Student: What surface does this minibinder cover on its target, a PadR N-terminal domain-containing transcription regulator from Clostridia?

Target: MEKRNRLVAPRNVVNTKMLYSFYILKELSKGNVIFGNRVLEEFRNRFSETSLPFPVSSSTIYETLYDLELKGYVKSSWTGDEFLNKRSKKVYSITDSGVEYYKNHIADYISNLNKTKATLDIMIDMLMK

Starting binder: SDILDWAKRAYSTYQQLKRRLEELRRRGDPESRRRAREIERFLSDNRQIFIAIVFLILILEDD

Structure prediction before any mutation:
């Protein structure tokens, strides 16, 4: 049976990889440290009384950081003994290009969700009756 | 009218729809099964937008 209640806007909704990118860039712009297990705990503490619509893994966080560094949006350095994990601990910071990328794209992400609000709300109301 | 407030309400409704789906499946009559399939299809078709809603809450909320 064909699915006919699909929202039109979602075909261009930012993919999950970009969503992780926006979250990471936002956290780094605030000066926060990014570790995969901290992110997992935040998702599970904020949302996990019920199922999330997607699985969360620390490997996805590190893959996203790797990709962001390749694009020049973050840069990494290794910490010394005065930090948590000697020469094997990577610390990330956002670059000027990363700040610009985030600012240029976060508004589009919010705008796309705004465009789908009314339609999503109507469909939900129909389903809850 | 703030997008964050909407996103929180949408996520709460997502949770309600999942509970409603389980409730309808438990009933088992033909009408309940039809409505369960409608909700299931809606959640599947719109999974990506609900993922985006979760991330919006994370990005825009301070904690």
């Amino acid at each position: 049976m064909e699915k006919r209640n699909r929202l039109v806007a979602p075909r261009n909704v930012v993919n999950t990889k970009m969503l992780y990118s926006f979250y990471i860039l936002k956290e780094l712009s605030k000066g926060n440290v990014i570790f995969g297990n901290r992110v997992l705990e935040e998702f599970r503490n904020r949302f996990s009384e019920t199922s999330l619509p997607f699985p969360v893994s620390s490997s996805t966080i590190y893959e996203t950081l790797y990709d962001l560094e390749l694009k020049g949006y973050v840069k990494s350095s290794w910490t010394g003994d005065e930090f948590l994990n000697k020469r094997s601990k990577k610390v990330y910071s956002i670059t000027d290009s990363g700040v610009e990328y985030y600012k240029n794209h976060i508004a589009d992400y919010i705008s796309n969700l705004n465009k789908t609000k009314a339609t999503l709300d109507i469909m939900i109301d129909m389903l809850m009756k | 009218s703030d997008i964050l407030d909407w996103a929180k309400r949408a996520y709460s409704t997502y949770q309600q729809l999942k509970r409603r789906l389980e409730e309808l499946r438990r009933r088992g009559d033909p009408e309940s099964r039809r409505r369960a399939r409608e909700i299931e299809r809606f959640l599947s078709d719109n999974r990506q937008i609900f993922i985006a809603i979760v991330f919006l809450i994370l990005i825009l909320e301070d904690d």

Tutor: Its two helices cover a largely hydrophobic helical surface and adjoining loops. All structures and binding effects here come from computation, not measurement. Each design is built from, and compared with, the best so far, the incumbent.

Student: Does T13V+R35K weaken or strengthen the binder's grip?

Tutor: Neither, the predicted grip is essentially unchanged, so the start remains the incumbent. Valine meets target I124 as the similarly shaped threonine does, and the hydrogen bond from binder position 35 moves along the target backbone from K129 to L127.

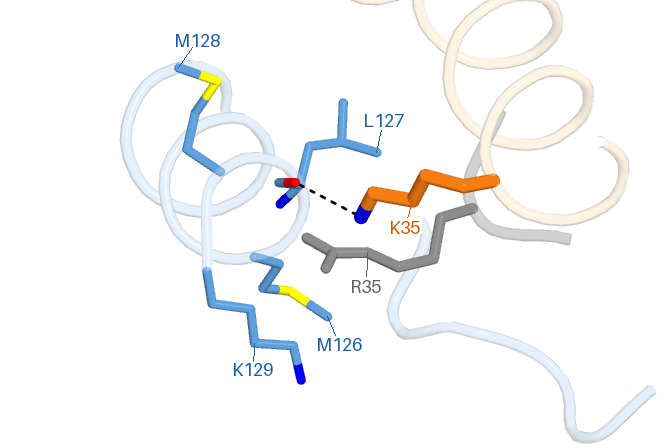
R35K near target L127 and K129, with the old side chain gray, the new one orange and target residues blue. Throughout, dashed lines are the polar contacts of just the one model drawn; the discussion ignores those that don't recur across predictions.

Student: Suppose I3V+R19A were present. Would this be a poorer binder?

Tutor: No, it is predicted to be about as good, and the incumbent stays. The shorter valine keeps target I110 but gives up N114 and K117, apparently cheaply. Binder position 19 has no lasting contact either way.

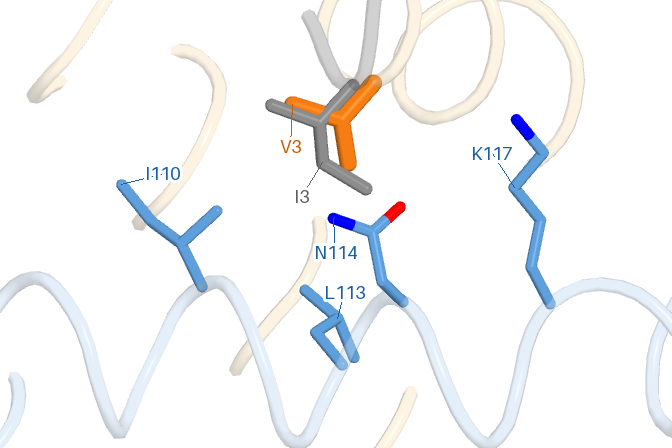
I3V beside target I110, N114 and K117.

Student: Explain what Y11F+A52G does to binding.

Tutor: It enhances predicted binding, and both substitutions carry forward. Without its hydroxyl, binder ring 11 keeps target F47 and adds S51 and L52. Glycine gives up target L19 and a backbone hydrogen bond to Y109, only grazing V14 and L113. A less polar ring or the extra room may help the binder settle, but neither substitution is isolated.

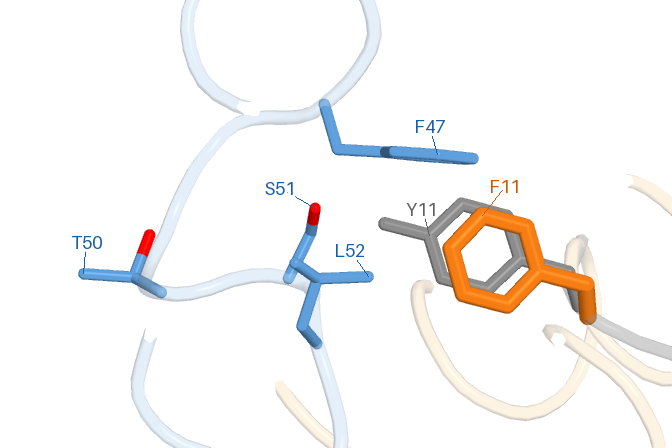
Y11F beside target F47, S51 and L52.

Student: Does Y14L+E38K+Q48V loosen or tighten the grip?

Tutor: It loosens the modelled grip greatly, and the binder shifts. Binder Y14 lies against target L52 and P53 and hydrogen-bonds to the L52 backbone; leucine loses all that, plausibly the main cost. Lysine only brushes target L127, where glutamate rests, and binder position 48 trades target V13 for V14.

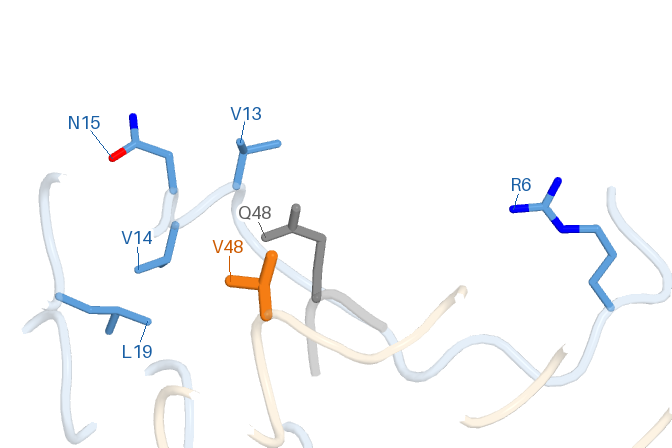
Q48V near target V13 and V14.

Student: With F50G+D62Q, would the binder be poorer?

Tutor: Yes, it is predicted to be poorer. Binder F50 spans target P53 and L120, whereas glycine scarcely reaches P53, probably leaving a hydrophobic gap. Neither residue at binder position 62 holds a contact.

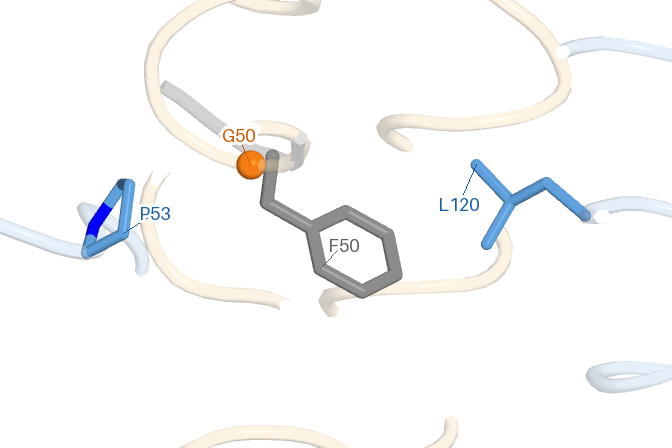
F50G with target P53 and L120.

Student: What does Y14M+G52F do to binding?

Tutor: It severely impairs computed binding. Methionine loses the tyrosine's hold on target L52 and P53. Phenylalanine reaches target V14, L19 and L113, but the binder moves and its R47 loses a hydrogen bond to the target P53 backbone. The added bulk may displace the helix.

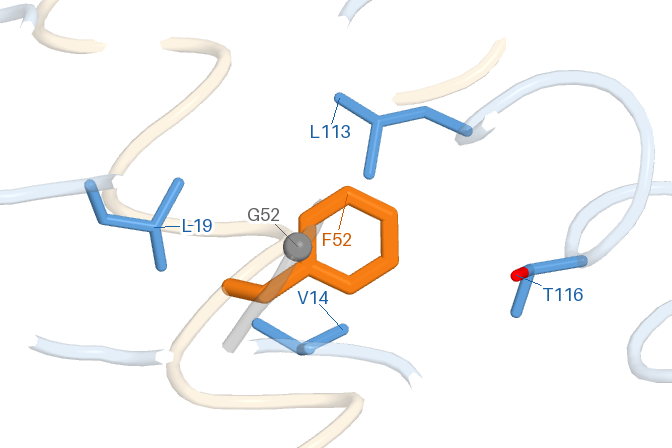
G52F among target V14, L19 and L113.

Student: Is the grip weaker or stronger with L17V+N46F+L56M?

Tutor: Much weaker, by prediction. Valine keeps target L127 but loses M128, while methionine preserves contact with target I110 and L113. Phenylalanine replaces a lightly engaged asparagine and presses on target L120, M123 and I124. The binder changes position, perhaps to accommodate that ring.

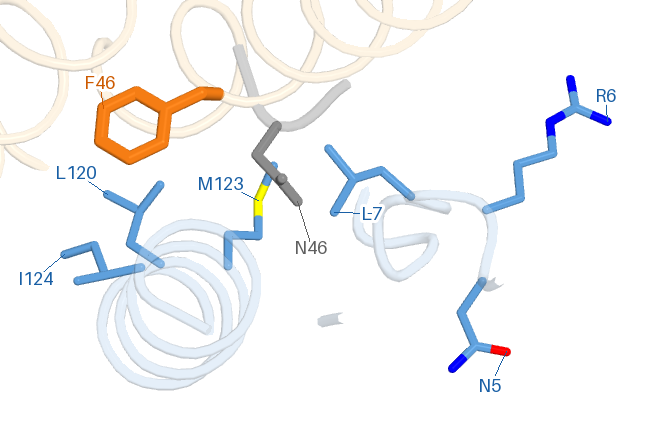
N46F near target L7, L120, M123 and I124.

Student: Suppose the design carries I51T+G52V. Would it bind less well?

Tutor: Yes, it is expected to. Binder I51 nestles among target V14, N15, P53 and F54; the smaller, polar threonine retains only F54. Valine gains packing, including target L19 and Y109, and a backbone hydrogen bond to Y109, but it either fails to compensate or adds a cost of its own.

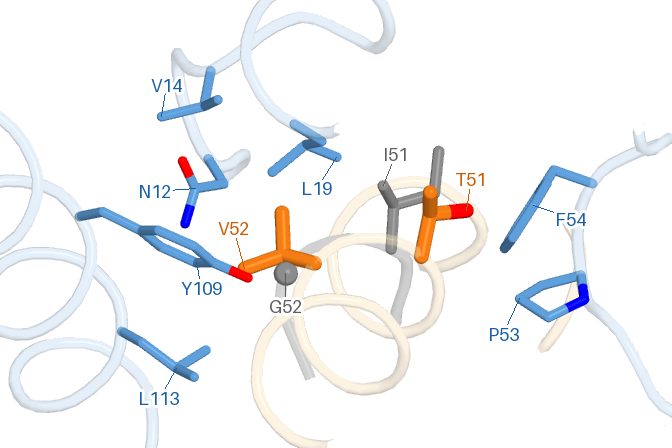
I51T+G52V with target V14, L19, P53, F54 and Y109.

Student: Explain the effect of L58H+I59V+L60I.

Tutor: It sharply impairs predicted binding. Binder L58 fills a pocket of target L19, Y23, F43, R46 and F47; histidine offers just a hydrogen bond to the R46 backbone. Valine loses target F22 and I106, and binder position 60 loses its faint contacts. Lost hydrophobic burial is the likely cause.

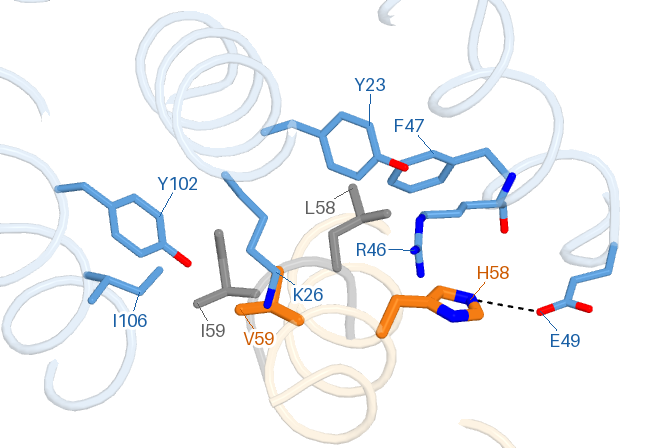
L58H+I59V near target Y23, K26, R46, F47 and I106.

Student: Does F42M+I59Q weaken or strengthen the grip?

Tutor: It weakens the predicted grip drastically, and no reliable bound arrangement emerges, so the new contacts are unknown. In the incumbent, F42 covers target M123, I124 and L127, and I59 meets target F22, K26 and I106. Flexible methionine and polar glutamine may suit these mostly greasy patches poorly.

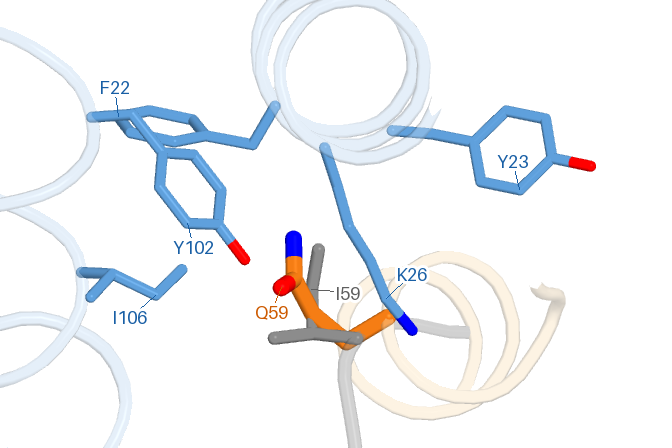
I59Q laid onto the incumbent's pose, near target F22, K26 and I106.

Student: Would I51L+F55K make a poorer binder?

Tutor: Yes, a far poorer one in the model, with no trustworthy placement. Binder F55 sits among target V14, L19, F22, I106, Y109 and L113, where lysine would presumably bury a charge. Leucine also changes the branching beside target P53 and F54, with unknown effect.

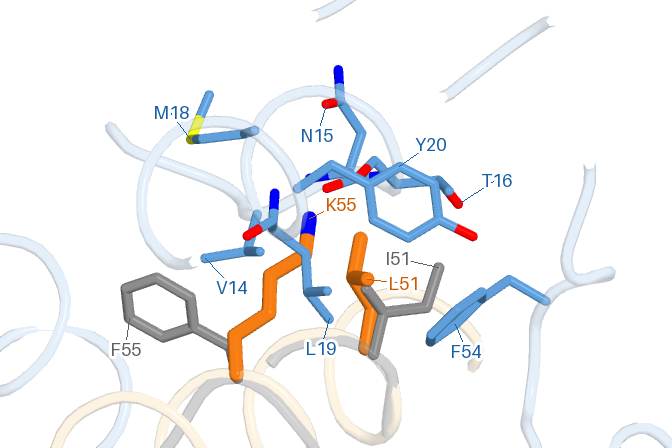
I51L+F55K overlaid on the incumbent's pose, near target V14, L19 and F54.

Student: What does D2Q+R35Y+L58S do?

Tutor: It greatly impairs computed binding and leaves the binder's position uncertain. Glutamine cannot keep binder D2's salt bridge to target K117, and serine is probably too small and polar for the pocket at target Y23 and F43. Binder R35 only skims target K129, so has less to lose.

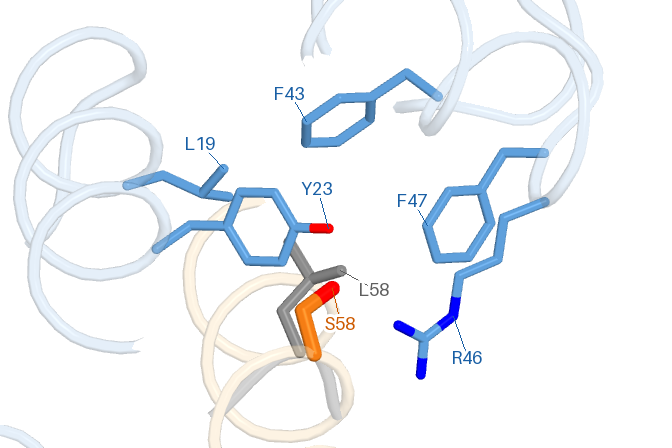
L58S placed on the incumbent's pose, among target Y23, F43 and F47.

Student: Does Q16N+D45E+D62F tighten or loosen the grip?

Tutor: It loosens the predicted grip. Asparagine drops a faint contact with target M128, and glutamate loses the backbone hydrogen bond to target R6. Phenylalanine, in the binder's tail, finds target R46, but binder L58 loses its backbone hydrogen bond to target K26. The losses seem to outweigh the gain.

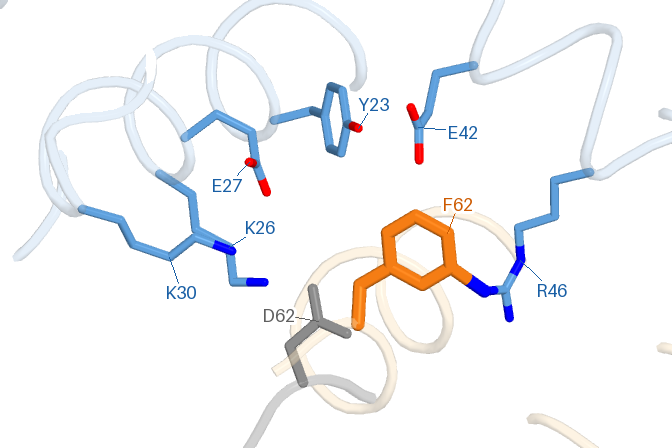
D62F near target K26 and R46.

Student: Suppose L56F+D62E were present. Would binding suffer?

Tutor: Yes, modelled binding is poorer. Phenylalanine meets target I110 and L113 just as leucine does, and binder position 62 stays unengaged. Binder I49 loses target L7 while binder W6 gains contacts, so the contacts do not clearly explain the decline.

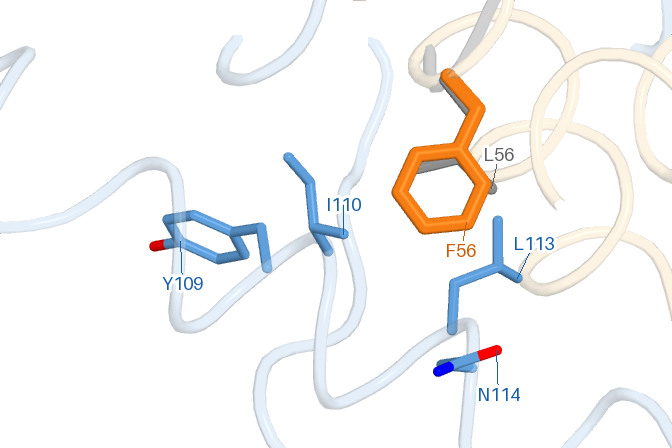
L56F beside target I110 and L113.

Student: Explain what K8R+F50W+I53V does to binding.

Tutor: It enhances predicted binding, making this design the incumbent. Tryptophan keeps target P53 and L120 and extends to I124. Binder position 8 stays out of contact, and valine loses a marginal touch on target L120. The larger ring plausibly fills the space better, though its contribution is not isolated.

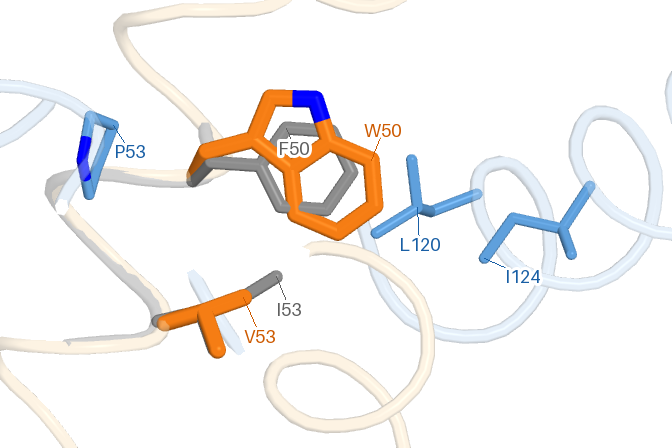
F50W+I53V with target P53, L120 and I124.

Student: Does T13D+G52A weaken or strengthen the grip?

Tutor: It weakens the computed grip greatly. Aspartate still meets target I124, putting a charge against a hydrophobic side chain. Alanine exchanges glycine's glancing contacts for equally light ones with target L19 and Y109, while binder F11 and Y14 both lose target L52. Either charge or crowding could be responsible.

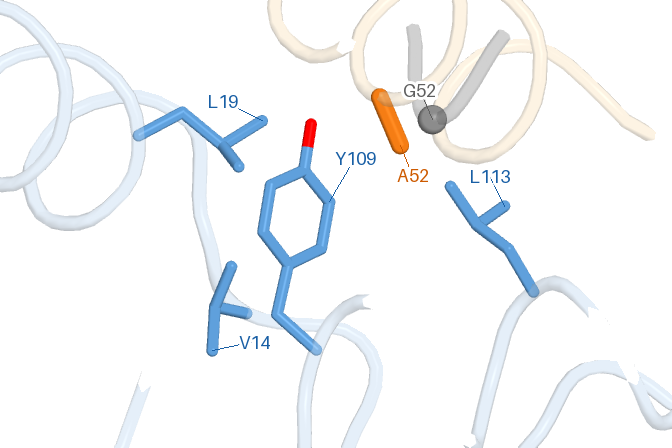
G52A among target V14, L19, Y109 and L113.

Student: Which design is best overall?

Tutor: The one carrying K8R+Y11F+F50W+A52G+I53V. It is predicted to bind far better than the start, with a confidently modelled interface.

Final binder: SDILDWARRAFSTYQQLKRRLEELRRRGDPESRRRAREIERFLSDNRQIWIGVVFLILILEDD

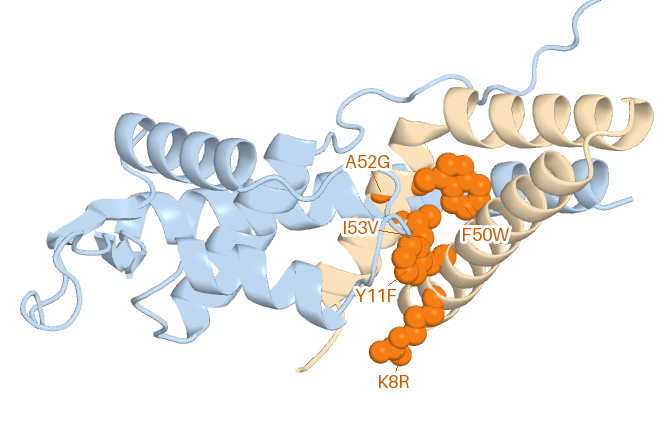
The final complex, with the target pale blue, the binder pale orange and side chains that differ from the start as orange spheres.

Student: What does this target want from a binder?

Tutor: The predictions favor a hydrophobic face on the binder's second helix: F42 against target M123, I124 and L127; a large aromatic at 50 spanning target P53 and L120; I51 on target F54; F55 against target L19 and F22; L56 on target I110 and L113; L58 by target Y23 and F43; and I59 by target I106. On the first helix, they favor aromatic F11 and Y14 along the target loop around L52, and an uncharged residue at 13.

They also favor glycine at binder position 52, since every design enlarging it fares worse, although always alongside other substitutions. With that same caveat, they argue against polar or charged side chains at binder positions 51, 55, 58 and 59, removing the ring at 14 or 50, and adding one at 46 or 56.